# Side-chain substitutions in an antibody Fv designed against ferrous iron transport protein A

The target is bacterial ferrous iron transport protein A.

Target sequence: MASAQDLLNRHPSLNHLESRKVSSHVQRPDGEWVRHTLMLEGLDVPFVFRRQKPYRSLIGARVNLTYYRQTEEVAGIEFESMKVVRIKRA

Starting Fv, with heavy (H:) and light (L:) chains each numbered sequentially: VH: QVQLVQSGAEVKKPGASVKVSCKAFGYTFTKYNIHWVRQAPGQGLEWVGWINPKSGYTNYAQKFQGRVTMTRDTSISTAYMELSRLRSDDTAVYYCARLTSSSPTSGIWGQGTMVTVSS VL: DIQMTQSPSSVSASVGDRVTIACRASESVEDDLNWYQQRPGKAPQLLIYAADKLQSGVPSRFSGSGSGTDFTLTINSLQPEDFATYYCQQAYEEIPTFGGGTKLEIK

Structure prediction before any mutation:
């Protein structure tokens, strides 16, 4: 279903990537959430989302992502990352 | 005992702003996002946005982008929502809430703050 | 956004009946689903978390079931105090979404 296009139409600041291979998947506790950090092949920026639980690893899987750029702060230092608002296996 | 306690009811004229507070008790305030959800009379629940109390980072529903500001003061475990340029269809009960689903302390709501916008 | 669809939108039943309320997600939310009861003039109160876990103090006549996309709240042996509106809410993503609600009327 093309609901990614529906999101992009409603939120012009969003970006979309299709069929990108996951090269790493780090999962860390963050309060009642698990923070998931993906690196995609060929891209140097992290893609971040939070879920209630850990996943089985997505390494080697291809994913479709809808996201926006954000700034995160860790120990007073700001980092740029991509906040994933939708992810599906391709 | 985990509890969210909100400020009292407000009556405002169109064009004004309102700032609602939400004080947290019984848990580590910085560990959980605070959501704001409103409910117009006789209507369902409408998400306004959330704030991460640790970082101060926010995420607003598109409908409210540019009119809503969420802040917090970690020294008093209090979150705030300010809605500007009020109009009559902003009349609603505004709730703060924790909306996770992983523990018995999930799904905790403040008592609600009625905001009435009338000319 | 993950859309949450509740059915029915209203139901009328008698004391002692068994009532079932459905909630369907447009995408899998695993078991990250809350059920709330909202009595008139009151804030929503958590009944069920993690799809099937009963919150402390909630009567055992309430139960939740389902995972993925299809979820059910069941009230066995309906009581007069169960008159309320019931909402589901997914907590799978950081941006929550709510069902449209089910108004339960007791004769």
């Amino acid at each position: 279903m093309a609901s990614a296009q529906d999101l992009l139409n409603r939120h012009p600041s969003l970006n979309h990537l299709e069929s990108r291979k996951v090269s790493s998947h780090v999962q860390r506790p963050d309060g009642e959430w698990v923070r998931h950090t993906l690196m995609l092949e060929g891209l140097d920026v992290p893609f971040v989302f939070r879920r209630q639980k850990p996943y089985r690893s997505l390494i080697g899987a291809r994913v479709n992502l809808t996201y926006y750029r954000q700034t995160e702060e860790v120990a007073g230092i700001e980092f740029e990352s991509m906040k994933v608002v939708r992810i599906k296996r391709a | 005992q985990v509890q969210l306690v909100q400020s009292g009811a407000e009556v405002k004229k169109p064009g004004a702003s309102v700032k609602v507070s939400c004080k947290a008790f019984g848990y580590t305030f910085t560990k959980y996002n605070i959501h704001w959800v409103r409910q117009a009379p006789g209507q369902g629940l409408e998400w306004v946005g959330w704030i991460n109390p640790k970082s101060g980072y926010t995420n607003y529903a598109q409908k409210f982008q540019g009119r809503v500001t969420m802040t917090r003061d970690t020294s008093i475990s209090t979150a705030y929502m300010e809605l500007s340029r009020l109009r009559s269809d902003d009349t609603a009960v505004y709730y703060c809430a924790r909306l996770t689903s992983s523990s018995p302390t999930s799904g905790i709501w403040g008592q609600g703050t009625m905001v009435t916008v009338s000319s | 956004d993950i859309q949450m669809t509740q059915s029915p939108s209203s139901v009328s039943a008698s004391v002692g009946d068994r009532v079932t309320i459905a909630c369907r997600a447009s995408e899998s939310v695993e078991d990250d689903l809350n059920w709330y009861q909202q009595r008139p003039g009151k804030a929503p109160q958590l009944l069920i978390y993690a799809a099937d876990k009963l919150q402390s103090g909630v009567p055992s006549r309430f139960s939740g079931s389902g995972s993925g996309t299809d979820f059910t709240l069941t009230i066995n042996s309906l009581q007069p105090e169960d008159f309320a509106t019931y909402y589901c809410q997914q907590a799978y993503e950081e941006i929550p979404t709510f069902g449209g609600g089910t108004k339960l009327e007791i004769k």

All structures and binding effects described here are computational predictions, not experimental measurements.

## Round 1

The starting design receives H:Y57P + H:S103T + L:E94Y. H:Y57 grazes target Q70, and H:S103 hydrogen-bonds to target E32. In CDR-L3, L:E94 rests against target W33 and R50 and forms salt bridges with R50 and K83.

In a word, the prediction is worse. The variant cannot be placed reliably on the target. Losing a carboxylate that pairs with two basic residues is a plausible cause, although proline could also distort CDR-H2.

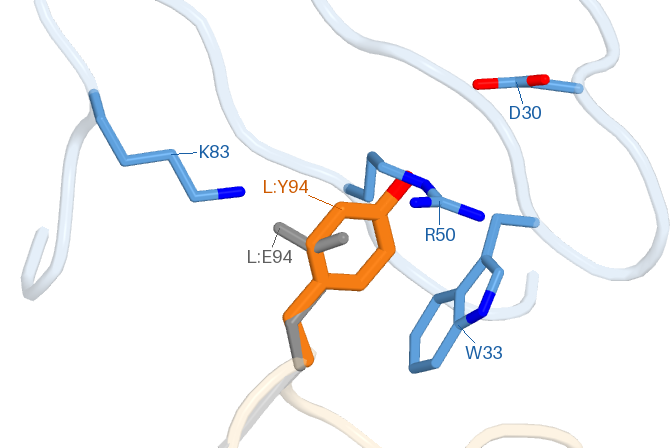
L:E94Y is overlaid on the earlier pose near target D30, W33, R50 and K83, with the old side chain gray, the new one orange and target residues blue. Here and below, any dashes link polar atoms that lie close in one sampled model; the text goes by what most predictions agree on, which may be fewer bonds.

## Round 2

L:D31G + L:E93M + L:E94Q replaces three acidic residues in the starting design. L:D31 pairs with target K53, L:E93 skims target W33, R51 and V85, and L:E94 bridges target R50 and K83.

Predicted affinity goes down, and no dependable binding mode emerges. Glutamine keeps roughly the shape of glutamate, so the result suggests that charge matters against this basic surface, though the three effects cannot be separated.

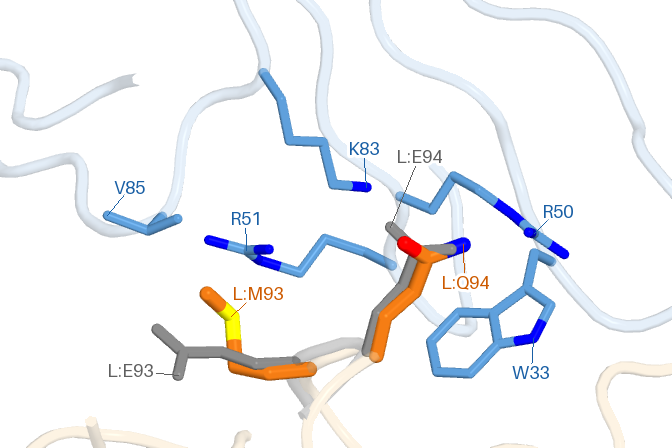
L:E94Q and L:E93M are overlaid on the earlier pose beside target W33, R50, R51, K83 and V85.

## Round 3

H:Y57F + H:S106M + L:E30W alters marginal contacts: H:Y57 with target Q70, H:S106 with target E32, and L:E30 with target K53 and Y55.

Grafting these onto the starting design loosens its predicted grip and leaves the bound geometry uncertain. Each substitution makes its site more hydrophobic, which may suit these largely polar neighbours poorly.

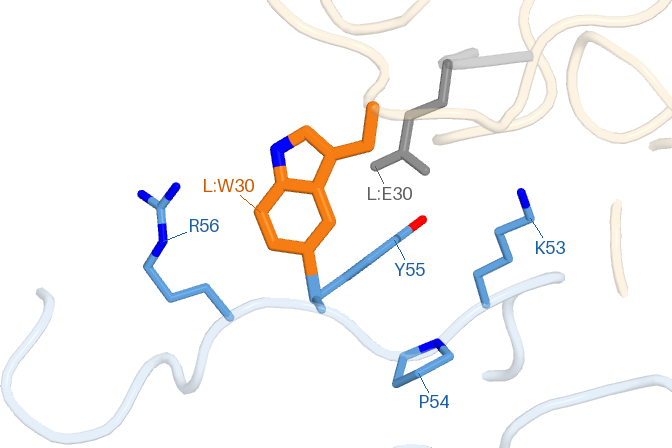
L:E30W is shown with target K53, P54, Y55 and R56.

## Round 4

Next comes H:Y32H + H:S103H + L:D31W. H:Y32 lies against target E32, H:S103 hydrogen-bonds to the same glutamate, and L:D31 forms a salt bridge with target K53.

Modelled binding deteriorates, with no trustworthy structure to inspect. Tryptophan cannot replace aspartate's attraction to lysine, which may contribute, as may the two new histidines.

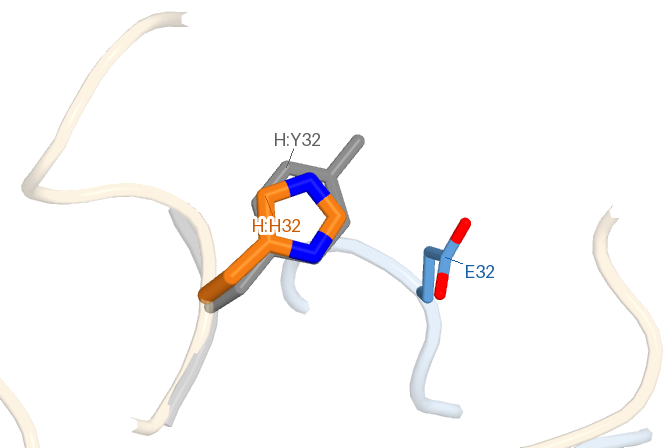
H:Y32H is superimposed on the earlier pose next to target E32.

## Round 5

H:S101Q + H:S106T enlarges two serines in CDR-H3. H:S101 makes a backbone hydrogen bond to target Q52, while H:S106 only brushes target E32.

With this pair, computed affinity falls, and the starting design remains the best design so far. The new contacts are unresolved, but the loop may have little room for larger side chains.

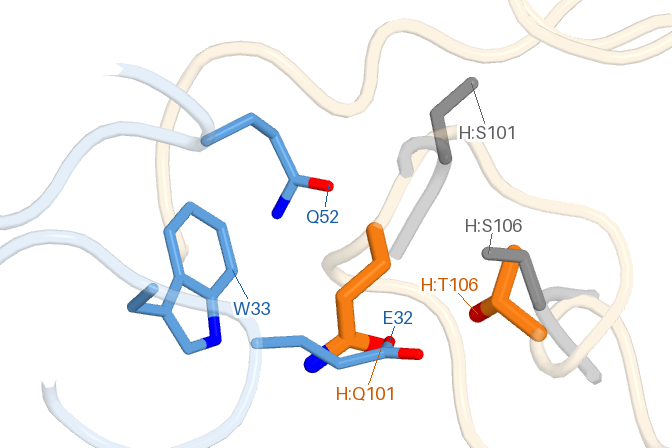
H:S101Q and H:S106T are laid onto the earlier pose with target E32, W33 and Q52.

## Round 6

L:E93T is tested alone. The original CDR-L3 glutamate makes only glancing contact with target W33, R51 and V85.

The model predicts improved binding, and L:E93T is carried forward. The threonine itself just grazes target W33, R50 and R51. Elsewhere, L:Q3 now meets target M1, and L:E30 gains a hydrogen bond and packing with target Y55. The benefit therefore seems indirect, perhaps arising from a shift in how the light chain sits.

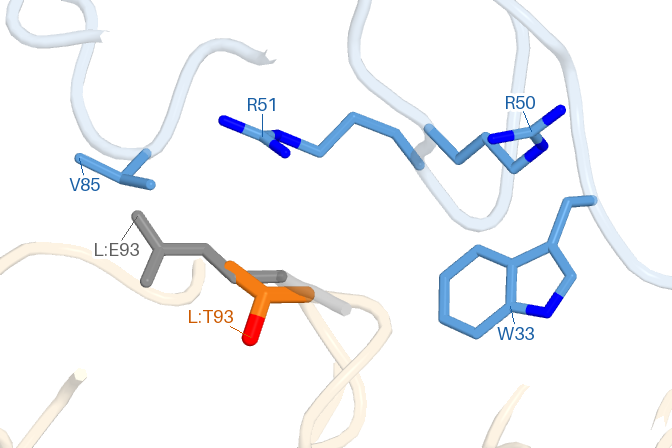
L:E93T is shown with target W33, R50, R51 and V85.

## Round 7

L:E30V + L:Y92E changes two light-chain loops. In CDR-L1, L:E30 now pairs with target K53 as well as engaging Y55. In CDR-L3, L:Y92 lies against target R51 and hydrogen-bonds to it.

In short, the predicted result is far worse, with no credible placement of the variant. Valine offers neither charge nor side-chain hydrogen bonding, and glutamate lacks a ring to lay against arginine. Either loss could be responsible.

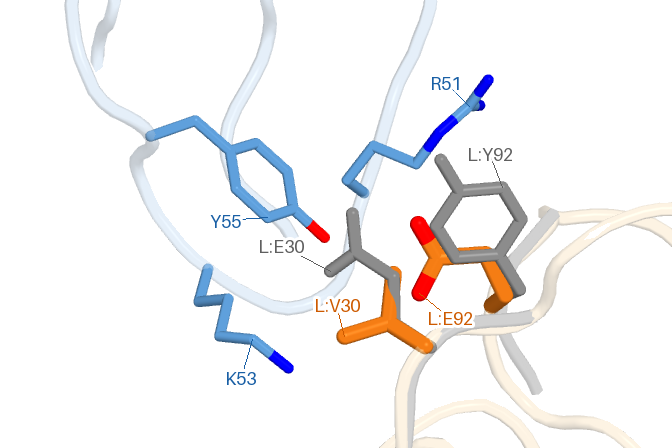
L:E30V and L:Y92E are overlaid on the earlier pose beside target R51, K53 and Y55.

## Round 8

H:Y32W + H:S101Q is applied to the round 6 design, where H:Y32 rests on target E32 and H:S101 lightly touches target Q52.

Predicted affinity drops sharply, and the interface cannot be defined. H:S101Q has now appeared in two weaker variants, which hints at crowding in CDR-H3, although the bulky tryptophan may share the blame.

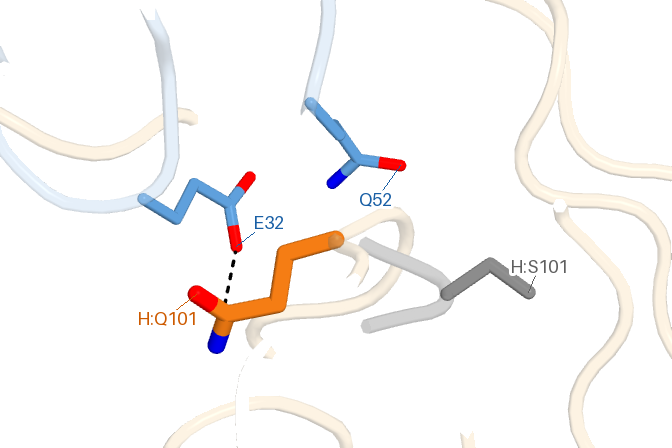
H:S101Q is shown near target E32 and Q52.

## Round 9

H:S102T + L:E30D adds a methyl group to one residue and shortens another. H:S102 hydrogen-bonds to target Q52, and L:E30 engages target K53 and Y55.

Adding the pair to the best design so far tightens its predicted grip, and both are kept. H:T102 packs against target Q52 in place of the hydrogen bond, while L:D30 retains the salt bridge to target K53 and the hydrogen bond to Y55. A closer fit with the charge preserved may explain the gain, but neither substitution is isolated.

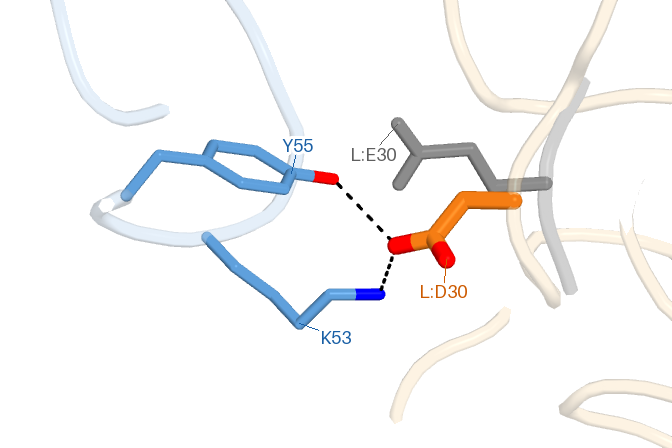
L:E30D is shown with target K53 and Y55.

## Round 10

This round tests H:N33Y + L:A91L + L:Y92F. H:N33 in CDR-H1 and L:A91 in CDR-L3 make backbone hydrogen bonds to target E32 and Q52, respectively. L:Y92 has packing and a hydrogen bond with target R51.

Modelled binding improves, and all three are retained. H:Y33 keeps the backbone bond, hydrogen-bonds to target D30 and R50, and nestles against D30, E32, W33 and R50. L:L91 trades its backbone bond for packing with target W33 and Q52, and L:F92 stays against target R51.

Nearby, hydrogen bonds form from H:N52 to target D30, H:S101 to target Q52, and L:E94 to the backbone of target R50. Better filling of the interface probably outweighs the loss of H:K31's backbone bond with target E32 and L:D30's salt bridge with target K53.

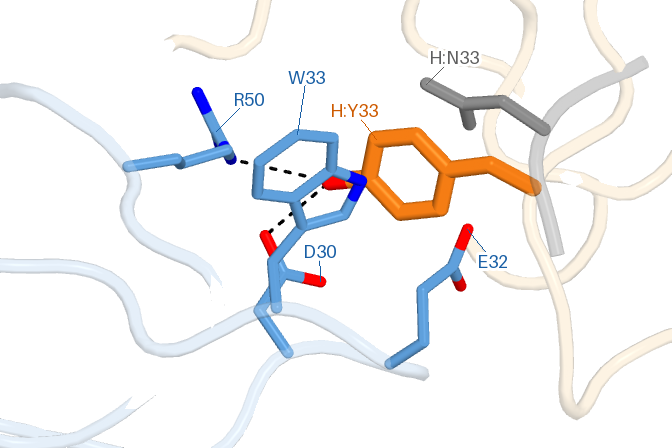
H:N33Y is shown among target D30, E32, W33 and R50.

## Round 11

In H:H35R + H:T100N, the outgoing histidine skims target E32 and W33, and the outgoing threonine hydrogen-bonds to target Q52.

With these substitutions, expected affinity falls. H:R35 forms a salt bridge with target E32 and L:D30 regains its bridge to target K53, but H:N100 only brushes target E32 and Q52. The lost hydrogen bond, or the cost of accommodating arginine, may exceed what the added charge pairs provide.

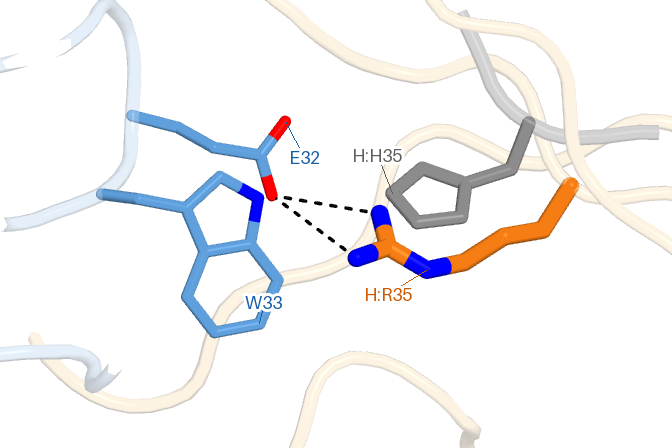
H:H35R is shown beside target E32 and W33.

## Round 12

H:N52Y replaces the CDR-H2 asparagine that hydrogen-bonds to target D30.

The model predicts impaired binding. The tyrosine lies against target D30 and G31 and bonds to the G31 backbone. However, L:E27 loses its salt bridge with target R86, and L:E94 its bond to the backbone of target R50. The larger ring may shift the whole Fv at the light chain's expense.

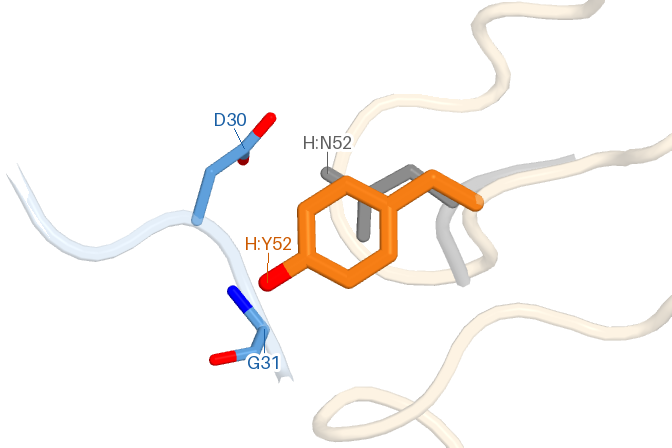
H:N52Y is shown with target D30 and G31.

## Round 13

H:Y32L + L:F92V exchanges two aromatic residues for aliphatic ones. H:Y32 sits against target E32, and L:F92 against target R51.

Put briefly, predicted binding is worse. H:L32 maintains its contact, but L:V92 scarcely reaches target R51 and its neighbours. Although L:L91 recovers a backbone bond to target Q52, H:Y33 loses its contacts with target D30 and its hydrogen bond to R50. Valine may be too short, and H:L32 may unsettle the adjacent tyrosine.

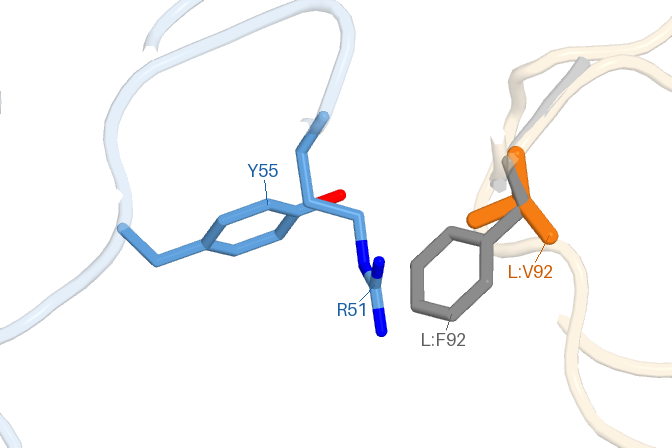
L:F92V is shown near target R51 and Y55.

## Round 14

The next combination is H:Y32A + H:Y33K + L:E27Q. H:Y32 contacts target E32, H:Y33 engages target D30, E32, W33 and R50, and L:E27 pairs with target R86.

Predicted affinity goes down steeply, and no reliable complex is obtained. Lysine might complement the target's two acids, but it lacks tyrosine's flat surface and would sit near target R50. The other removed contacts probably add to the cost.

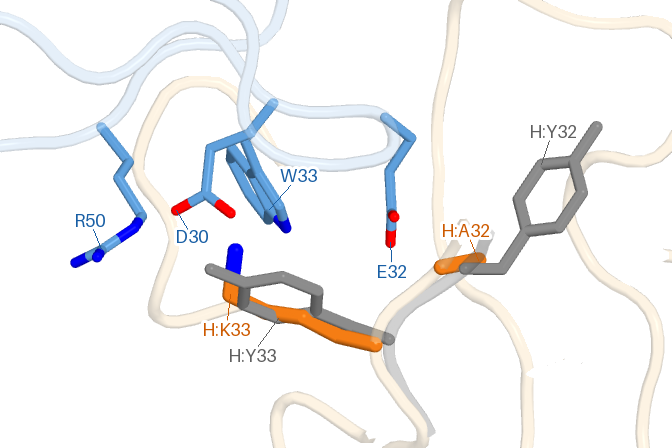
H:Y33K and H:Y32A are superimposed on the earlier pose with target D30, E32, W33 and R50.

## Round 15

H:L99R + L:F92N makes two hydrophobic positions polar. H:L99 in CDR-H3 grazes target E32, while L:F92 lies against target R51.

Grafting these onto the best design so far greatly loosens its predicted grip, leaving its placement unclear. As in rounds 7 and 13, removal of the ring at L:92 accompanies the decline, though the new arginine could also disturb CDR-H3.

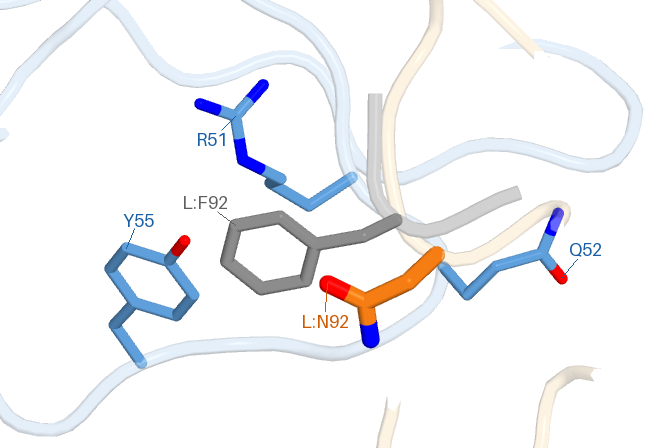
L:F92N is shown with target R51, Q52 and Y55.

## Round 16

H:Y33N + L:D32Q restores the starting asparagine and neutralises a CDR-L1 acid. H:Y33 contacts target D30, E32, W33 and R50, and L:D32 rests on target Q52 while pairing with K53.

Computed binding deteriorates markedly, so the round 10 design stands. H:N33 merely skims target E32 and W33, and L:Q32 hydrogen-bonds to target Q52 without the salt bridge. H:N52 and L:E94 lose their round 10 hydrogen bonds, and L:L91 exchanges packing with target Q52 for a backbone bond. This fits a supporting role for the tyrosine across the interface, although the lost charge may also count.

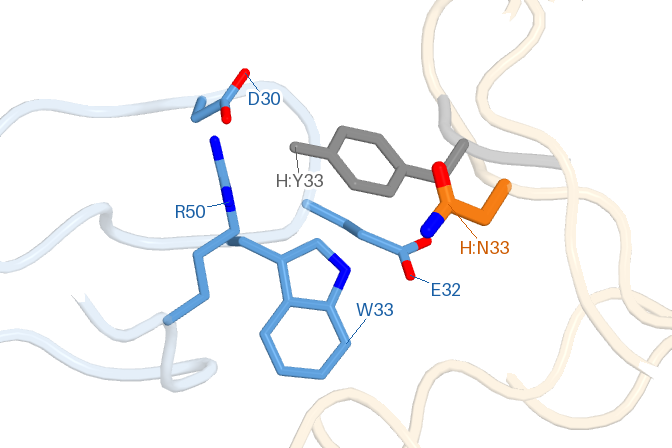
H:Y33N is shown among target D30, E32, W33 and R50.

## Round 17

H:K54N + L:I95L alters residues in CDR-H2 and CDR-L3, neither of which touches the target consistently.

With this pair, predicted affinity rises, and both are carried forward. The new residues also lack stable target contacts. H:W50 and H:Y57 now press against target R50, and H:Y57 hydrogen-bonds to target K83, while packing is lost between H:Y33 and target E32 and between L:L91 and target W33. Direct contacts do not explain the gain; loop adjustment or reduced positive charge near a basic surface might.

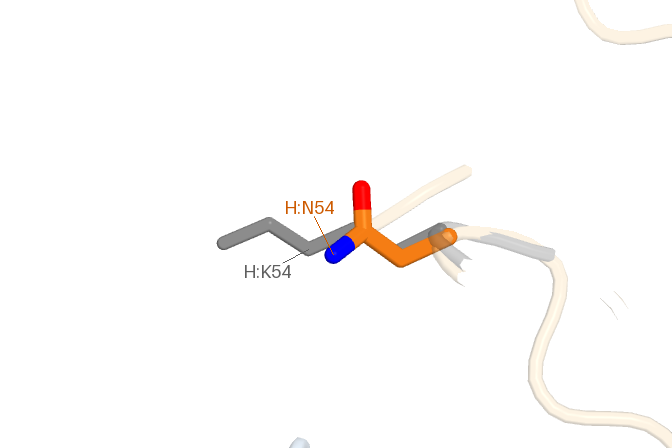
H:K54N is shown with no target residue close enough to draw.

## Round 18

H:S101L replaces a serine that hydrogen-bonds to target Q52 through both backbone and side chain.

The model predicts severely impaired binding, and the substitution is not kept. Leucine lies against target Q52 without either bond, while H:T100 loses its hydrogen bond and H:T102 its packing with that residue. New contacts from H:N59, L:L91 and L:L95 to target Y68, W33 and V85, respectively, do not compensate. Together with the glutamine variants, this suggests that H:101 needs a small, polar side chain.

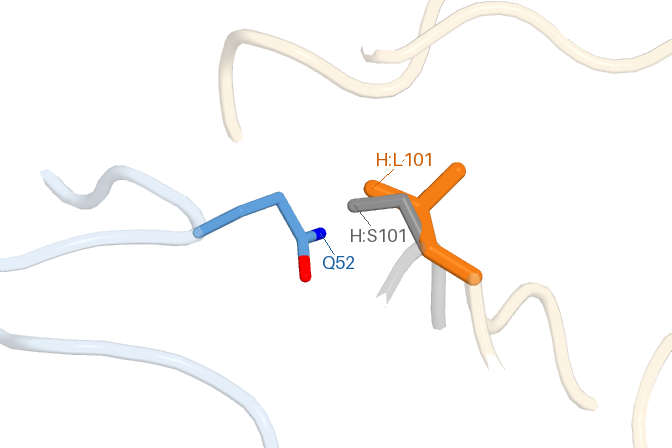
H:S101L is shown beside target Q52.

## The resulting design and what the predictions favor

The best design overall comes from round 17 and is predicted to bind far better than the start. It carries H:N33Y + H:K54N + H:S102T + L:E30D + L:A91L + L:Y92F + L:E93T + L:I95L.

Final sequence: VH: QVQLVQSGAEVKKPGASVKVSCKAFGYTFTKYYIHWVRQAPGQGLEWVGWINPNSGYTNYAQKFQGRVTMTRDTSISTAYMELSRLRSDDTAVYYCARLTSTSPTSGIWGQGTMVTVSS VL: DIQMTQSPSSVSASVGDRVTIACRASESVDDDLNWYQQRPGKAPQLLIYAADKLQSGVPSRFSGSGSGTDFTLTINSLQPEDFATYYCQQLFTELPTFGGGTKLEIK

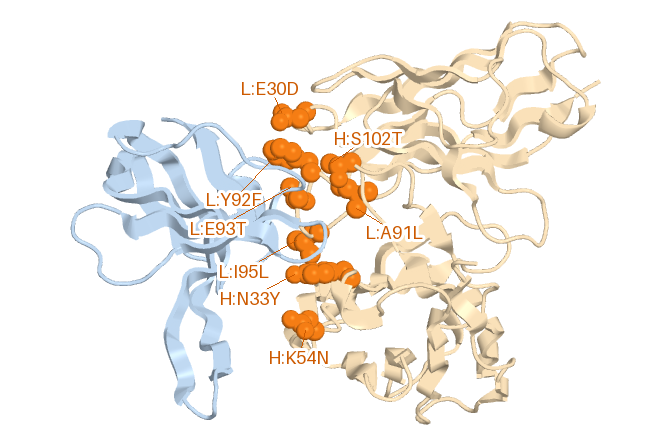
The whole final complex is shown with the target pale blue, the binder pale orange and side chains that differ from the start as orange spheres.

The predictions favor light-chain acids facing the target's basic residues: L:E94 at target R50 and K83, L:D31 and L:D32 at target K53, and L:E27 at target R86. L:D30 adds a hydrogen bond to target Y55. Placement matters, since threonine is preferred to the unpaired glutamate at L:93.

They also favor aromatic rings against the target's arginines. H:Y33 combines packing and hydrogen bonding around target D30, W33 and R50, with H:W50 and H:Y57 also covering that arginine, while L:F92 covers target R51. Compact polar residues suit H:52, facing target D30, and H:100 to H:102, which surround target Q52 together with the hydrophobic L:L91.

On this computed evidence, the changes to avoid are bulky residues at H:52 or H:101, loss of the rings at H:33 or L:92, and neutralisation of the paired acids, although the last two lessons rest on combined substitutions.